Engineer: How does the starting nanobody sit on its target, an ABM domain-containing protein from an unclassified Azospirillum?

Target: MTIPDIVITATIEAVPGKDAELAQALDTLCAATRREPGCRTFRAMRVRGQPGRFVLWEHFADQEAFDAHLRMEHTRAYFALGLARETTPLRHEPLVA

Starting nanobody: QVQLQESGGGLVQAGGSLRLSCAASGSSIIPISMGWYRQAPGKEREQVAGINILGDTNYADSVKGRFTISRDNDTVYLQMNSLKPEDTAVYYCAASKRPNLALIGLYGYWGQGTQVTVSS

Modelled complex:
């Protein structure tokens, strides 16, 4: 029996003055997260023309994979850096059945 | 936008237990932080507990060891054990886009509140 995929986009705003540091931290987080067995996509993008704003595209195989990601040391290290002022994760339903 | 809805309040005898829950029904947002606050008559609203998306928590000293906060994505729970008459209050759910658990009440969204009454 298949558990539904977890598809998330997150809008991330850097703490003022931390744009470059946040970009580097997101690159590190993405590289580590892609090695997780349940991660299908994990990709950060800059919002063009808006320094300090990023979009993160996340795709995990199921809820267990997402929960495991939240427990990973690389995920905790990212949050501990405190480089994101606000984060808005938005869960999606894929249009493809 | 996001609407928070509490449930599970009511009347209970001292020493009893209640479990509160709060959901952002119909919301696709997964809040970075969530928490519970309470306000007794004649007192200021105070934070009871907070929890972030990673499961890290904080608690008011007055409830440590008796209350447990937990969450499941966009739903937050408060298990209240060994209830005392001093726990009588309206309990409010709150959520925020910001990670600081101590400041959920300043920058977040609120539910309507649910009454908890603990009798002797």
């Amino acid at each position: 029996m298949t558990i539904p995929d977890i598809v998330i986009t997150a809008t991330i705003e850097a703490v003022p003055g931390k744009d470059a540091e946040l970009a580097q931290a997101l690159d590190t987080l993405c590289a580590a997260t892609r090695r997780e067995p349940g991660c299908r996509t994990f990709r950060a993008m800059r919002v063009r023309g808006q320094p300090g704003r990023f979009v993160l595209w996340e795709h995990f195989a199921d809820q267990e994979a997402f929960d495991a990601h939240l427990r990973m040391e690389h995920t905790r290290a990212y949050f501990a850096l405190g480089l994101a002022r606000e984060t808005t994760p938005l869960r999606h339903e894929p249009l493809v059945a | 936008q996001v609407q928070l809805q509490e449930s599970g309040g009511g009347l209970v005898q001292a020493g009893g237990s209640l479990r509160l829950s709060c959901a952002a029904s119909g919301s696709s947002i997964i809040p970075i932080s969530m928490g519970w606050y309470r306000q007794a008559p004649g007192k200021e609203r105070e934070q009871v507990a907070g929890i972030n998306i990673l499961g890290d928590t904080n608690y008011a000293d007055s409830v440590k060891g008796r209350f447990t906060i937990s969450r499941d994505n966009d739903t937050v729970y408060l298990q209240m054990n060994s209830l005392k008459p001093e726990d009588t209050a309206v309990y409010y759910c709150a959520a925020s886009k910001r990670p600081n658990l101590a400041l959920i009440g300043l920058y977040g969204y609120w539910g309507q509140g649910t009454q908890v009454t603990v009798s002797s």

Analyst: The structures and binding effects here are all computed, not measured. Numbering is sequential along each chain, not by an antibody scheme.

The binder's CDR1 follows a target strand: Ser28 lies against Leu90, Ile29 against Thr88, Ile30 against Ile8 and Pro89, and Ile32 against Thr87 and Pro89. Backbone hydrogen bonds join binder Ser28, Ile30 and Lys97 to target Arg91, Pro89 and Thr87, respectively.

In CDR2, Ile53 and Leu54 cover the target's helical residues Leu70 and Phe79. Leu54 also touches target Arg76, which forms a salt bridge with binder Asp56. CDR3's Arg98 pairs with target Glu86, close to the like-charged Arg85, and framework Asn73 hydrogen-bonds to target Gln63.

Engineer: With that as the parent sequence, what does I29V+I32E+R98V do?

Analyst: Predicted affinity falls sharply, and no reliable pose emerges. The candidate shrinks the side chain on target Thr88, puts a charge where isoleucine meets Thr87 and Pro89, and removes the Glu86 salt bridge. Any of these could be responsible.

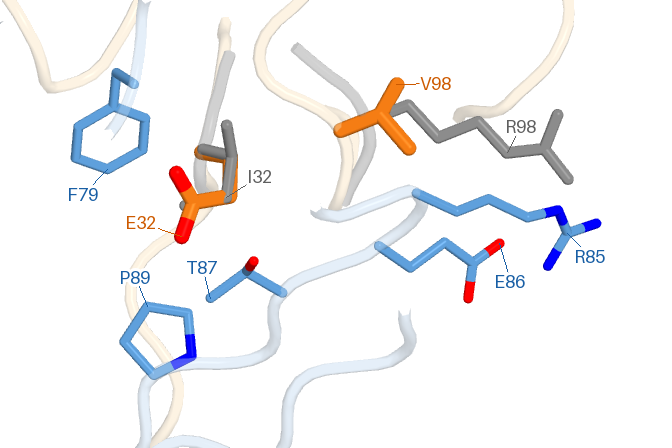
R98V and I32E overlaid on the parent's pose near target Glu86, Thr87 and Pro89, with old side chains gray, new ones orange and target residues blue. In every panel, a dashed line is a polar contact in that particular model; the text goes by what most predictions agree on, which may be fewer bonds.

Engineer: What about I29E+L54W+P99R?

Analyst: Predicted affinity is far lower, with no trustworthy placement. Glutamate replaces a nonpolar contact with target Thr88, tryptophan adds bulk by Leu70 and Phe79, and arginine replaces a CDR3 proline that grazes Ala84 and the positive Arg85. Their effects cannot be separated here.

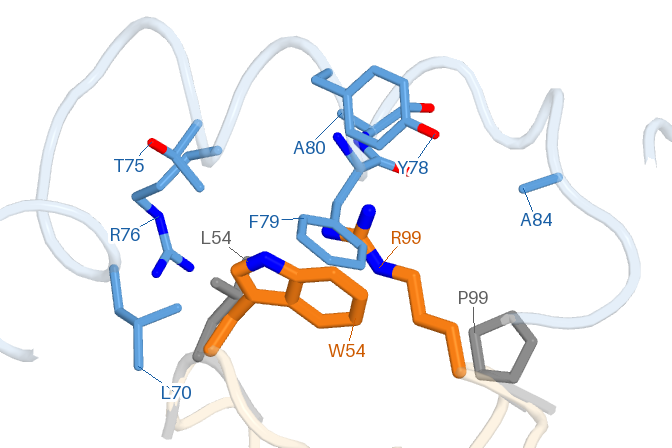
L54W and P99R overlaid on the parent's pose, with target Leu70, Arg76, Phe79 and Ala84.

Engineer: And L54W alone?

Analyst: That is enough for predicted affinity to fall steeply, leaving the pose uncertain. Leucine fits against target Leu70, Arg76 and Phe79, and tryptophan's rigid double ring is probably too large for that space.

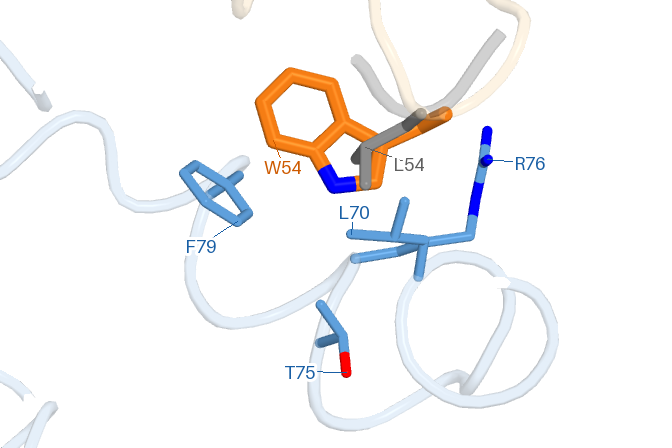
L54W beside target Leu70, Arg76 and Phe79.

Engineer: How does L54F compare with the parent sequence?

Analyst: Predicted affinity is much lower. Phe54 still touches target Leu70 and Phe79, but trades packing against Arg76 for a hydrogen bond from its own backbone, while binder Ile53 loses Phe79. The ring seems to disturb how the two CDR2 residues share this patch.

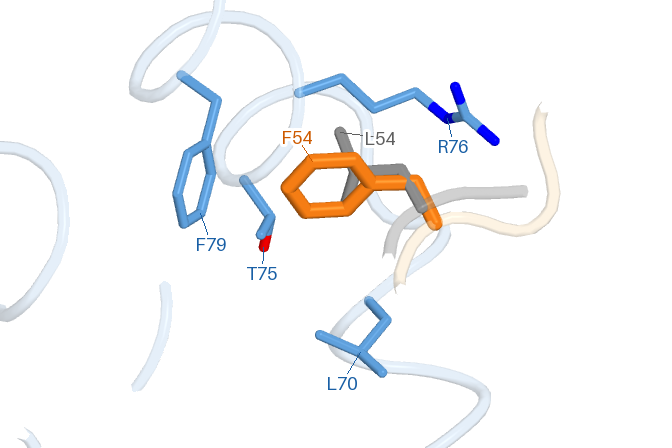
L54F with target Leu70, Arg76 and Phe79.

Engineer: What happens with D56R+K97N+R98Y?

Analyst: Predicted affinity falls a long way, and the binder has no dependable pose. The swaps remove the partners of both target Arg76 and Glu86, put a positive charge by Arg76, and shorten the lysine lying along Glu86. Lost charge pairing is a plausible cause, though no swap is isolated.

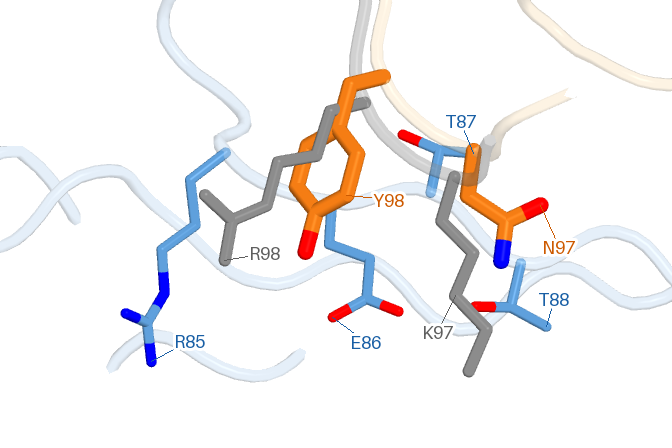
K97N and R98Y near target Arg85, Glu86 and Thr87.

Engineer: And I53G+D56W+P99F?

Analyst: This candidate has far lower predicted affinity and no convincing pose. Glycine removes a side chain covering target Leu70 and Phe79, tryptophan cannot form the Arg76 salt bridge, and phenylalanine enlarges a marginal contact. The result cannot be pinned on any one.

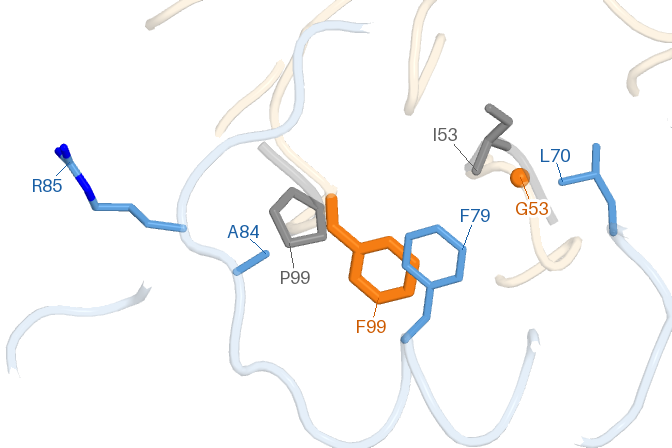
I53G and P99F with target Leu70, Phe79, Ala84 and Arg85.

Engineer: What does K97T do?

Analyst: Predicted affinity rises, so this becomes the parent sequence. Thr97 keeps lysine's backbone bond to target Thr87 and its packing on Glu86, adding a hydrogen bond to Glu86 and contact with Thr88. Its short, branched, hydroxyl-bearing side chain appears to suit this polar strand. Elsewhere, binder Ile30 and Asp74 reach target Arg91, Asp74 through a salt bridge, and the backbone of binder Leu54 bonds to target Arg76.

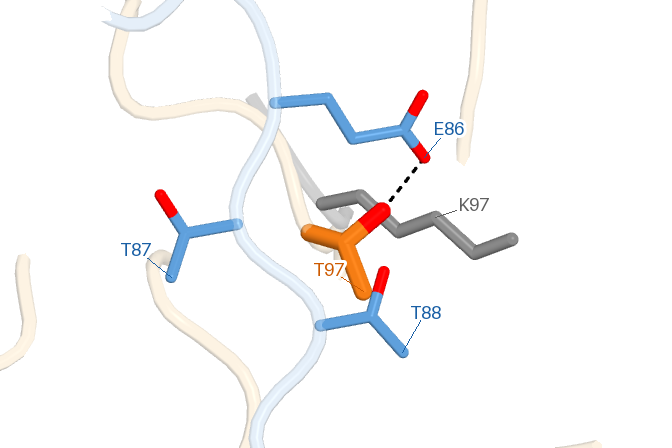
K97T beside target Glu86, Thr87 and Thr88.

Engineer: From there, what about T97K+P99F+Y107G?

Analyst: Predicted affinity is higher, and all three swaps carry forward. Restoring lysine gives up threonine's extra contacts, and binder Arg98 stops packing against target Glu86. However, Phe99 now rests on target Phe79, whereas proline only brushed Ala84 and Arg85. That aromatic contact is a likely contributor, but it is not isolated. Binder position 107 makes no lasting target contact as tyrosine or glycine, though it could influence loop shape.

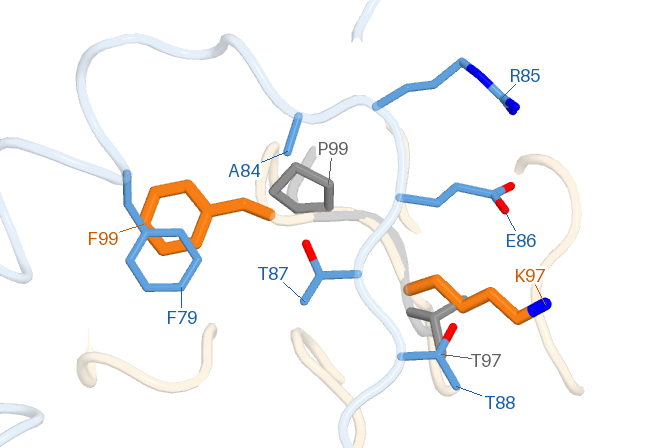
T97K and P99F with target Phe79, Glu86 and Thr87.

Engineer: How does L54Q fare on that parent sequence?

Analyst: Predicted affinity falls. Gln54 keeps target Arg76 and Phe79, but exchanges packing on Leu70 for a hydrogen bond to its backbone. Binder Ser28 also loses target Leu90, and binder Asp74 loses its salt bridge. A polar amide apparently cannot make up for leucine's hydrophobic fit.

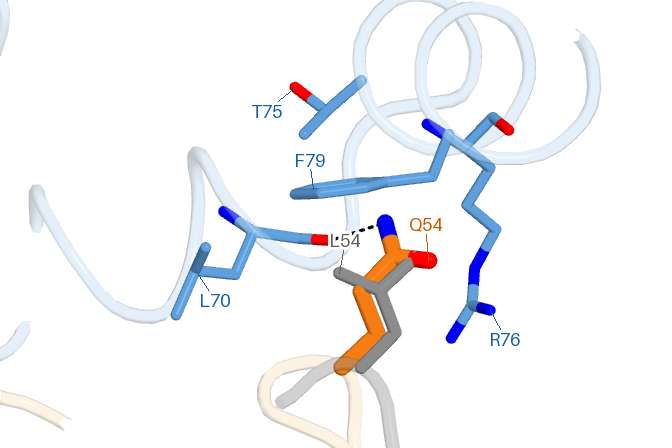
L54Q near target Leu70, Arg76 and Phe79.

Engineer: What about I29F?

Analyst: Predicted affinity rises, giving a new parent sequence. Isoleucine touches only target Thr88, while phenylalanine spreads across Thr88, Pro89 and Leu90, probably burying more of the strand. Binder Arg98 also regains its packing on target Glu86 and bonds to Arg85's backbone. The salt bridge from binder Asp74 disappears, so it seems dispensable.

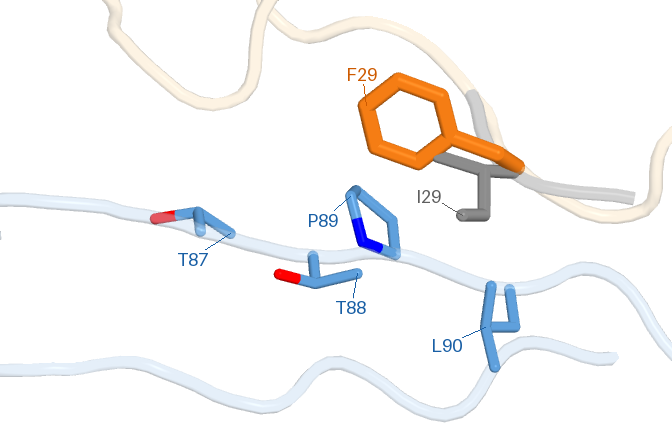
I29F alongside target Thr88, Pro89 and Leu90.

Engineer: And L106A?

Analyst: Predicted affinity is essentially unchanged, and the parent sequence keeps leucine. This CDR3 residue only skims target Glu86, and alanine makes no persistent contact, so there seems little to lose.

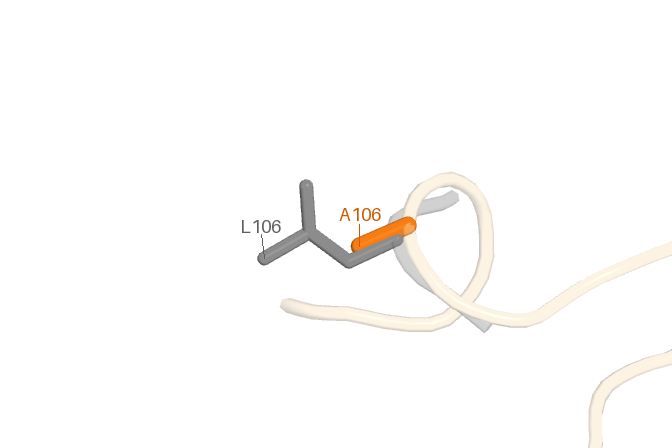
L106A, with no target residue close enough to be drawn.

Engineer: What does I53Q do?

Analyst: It gives lower predicted affinity. Isoleucine sits firmly on target Leu70 and Phe79, while glutamine merely brushes those and Phe66. These nonpolar side chains offer its amide no hydrogen-bond partner, which may explain the looser fit.

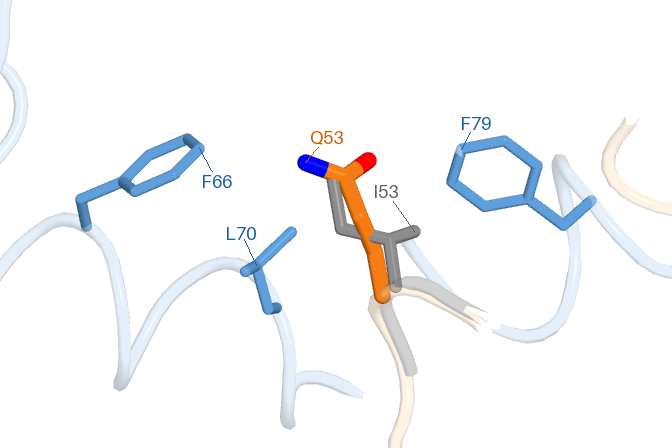
I53Q with target Phe66, Leu70 and Phe79.

Engineer: And I32R?

Analyst: Predicted affinity falls heavily, and no credible pose remains. Isoleucine nestles against target Thr87 and Pro89, where a long, charged side chain probably finds neither room nor a compensating charge.

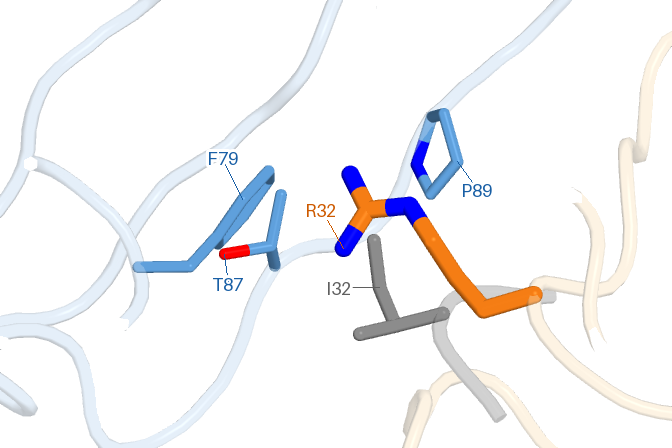
I32R near target Phe79, Thr87 and Pro89.

Engineer: How about F29Y+L54K+L106D?

Analyst: Predicted affinity is much lower. Tyr29 keeps target Thr88 and Leu90 but loses Pro89. Lys54 abandons target Leu70 and Phe79 and brings its positive charge close to Arg76, whose salt bridge with binder Asp56 breaks. Asp106 has no stable contact, and binder Arg98 loses its bond to the target backbone. Repulsion at Lys54 is a reasonable suspect, but the other swaps may contribute.

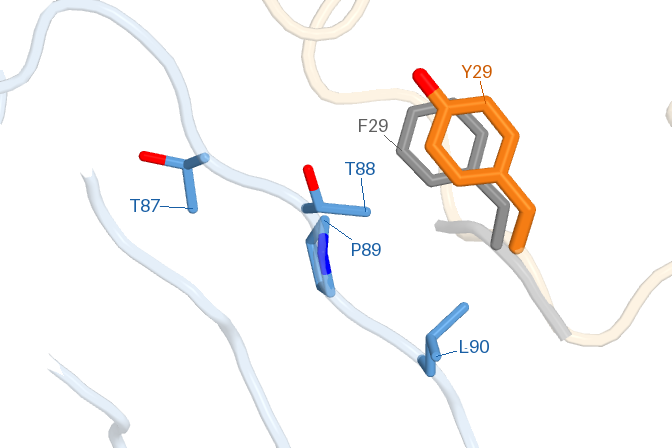
F29Y beside target Thr88, Pro89 and Leu90.

Engineer: What happens with F99M?

Analyst: Here predicted affinity falls. Methionine still reaches target Phe79, and binder Lys97 picks up target Thr88, but binder Arg98 loses both its packing and its backbone bond at target Arg85. The rigid ring may suit Phe79 better and help hold the neighbouring arginine in place.

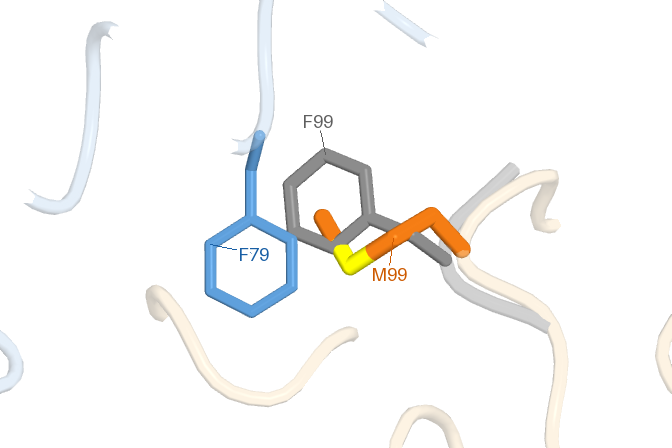
F99M with target Phe79.

Engineer: And I32L+K97Y+G107A?

Analyst: Predicted affinity is far lower. Leu32 retains target Thr87 and Pro89, and Ala107, like glycine in this parent, just grazes Glu86. Tyr97 keeps its backbone bond but leaves target Glu86 to lie across Thr87, Thr88 and Pro89. Meanwhile, binder Phe29 loses Thr88 and Pro89, and binder Ser28 loses Leu90. Tyrosine may be crowding CDR1 off the strand, though its effect is not isolated.

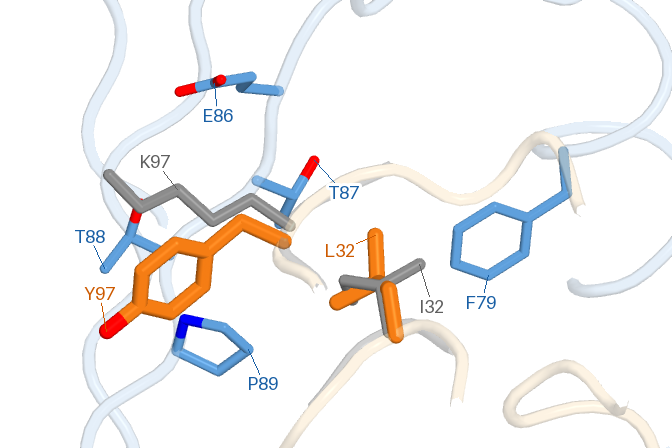
K97Y and I32L near target Glu86, Thr87, Thr88 and Pro89.

Engineer: What about K97D?

Analyst: Predicted affinity falls steeply, with no well-defined pose. Lysine lies against target Glu86, so aspartate would bring two negative charges together. Since neutral threonine does well here in an earlier parent, repulsion is a likelier explanation than the loss of positive charge.

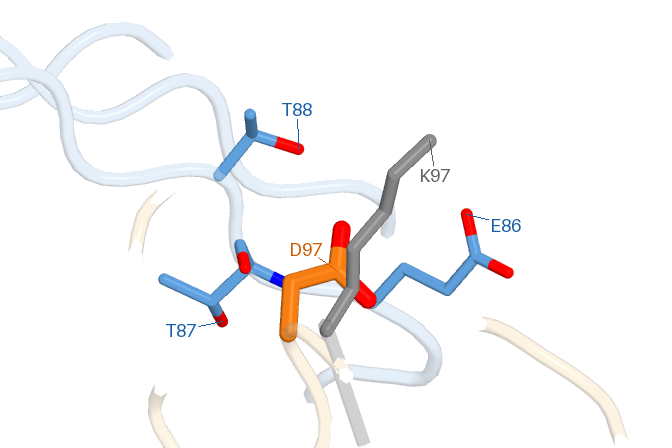
K97D overlaid on the parent's pose, with target Glu86, Thr87 and Thr88.

Engineer: And S28R+I32F+R98K?

Analyst: Predicted affinity is much lower, and the pose is unresolved. Arg28 adds a positive charge near target Arg91, and Phe32 adds bulk at Thr87 and Pro89. Lys98 keeps its charge but may not reproduce arginine's hold on target Arg85 and Glu86. Which matters most is unclear.

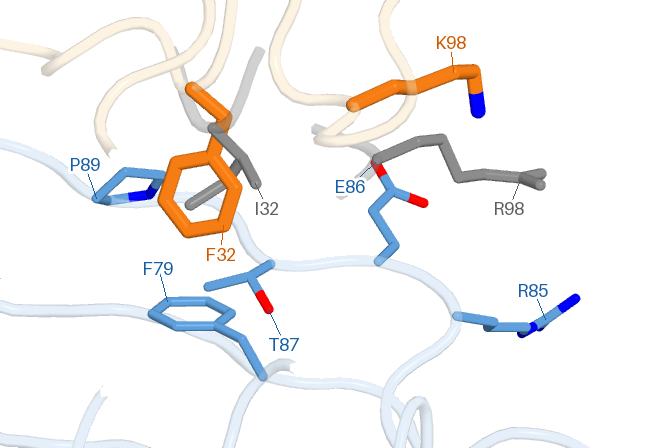
I32F and R98K with target Arg85, Glu86, Thr87 and Pro89.

Engineer: Which design comes out best overall?

Analyst: The one carrying I29F+P99F+Y107G, with position 97 back at lysine. Its predicted affinity is far higher than the starting design's, and its modelled interface is confident.

Final nanobody: QVQLQESGGGLVQAGGSLRLSCAASGSSFIPISMGWYRQAPGKEREQVAGINILGDTNYADSVKGRFTISRDNDTVYLQMNSLKPEDTAVYYCAASKRFNLALIGLGGYWGQGTQVTVSS

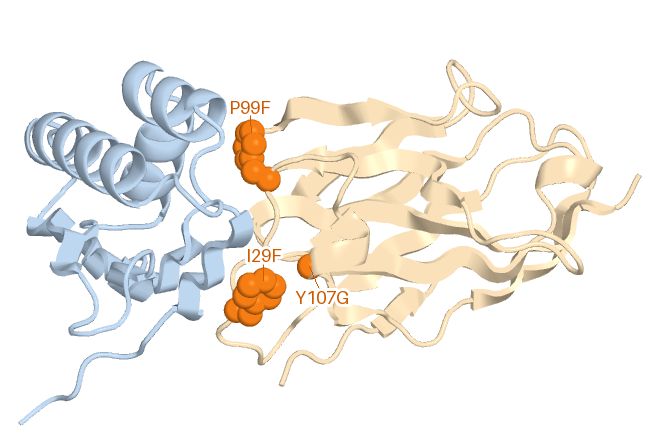
The whole final complex, with the target pale blue, the binder pale orange and side chains that differ from the start as orange spheres.

Engineer: So what does this target want from a binder?

Analyst: The predictions favor backbone pairing with its strand, through binder positions 28, 30 and 97, backed by well-fitted nonpolar side chains. Along that strand, they favor phenylalanine at binder position 29, spanning target Thr88 to Leu90, with isoleucines at 30 and 32. On the helical patch, they favor binder Ile53 and Leu54 over target Leu70 and Phe79, with binder Phe99 also meeting Phe79.

The best model keeps binder Asp56 paired with target Arg76, Arg98 with Glu86, and Asn73 with Gln63, although none is changed alone. Binder position 97 accepts lysine or threonine, and Leu106 appears to add little.

In the binder, the predictions argue against aromatic rings at 54, glutamine at 53 or 54, arginine at 32 and aspartate at 97. Less certainly, they also disfavor a positive charge beside target Arg76 and a bulky residue at binder position 97.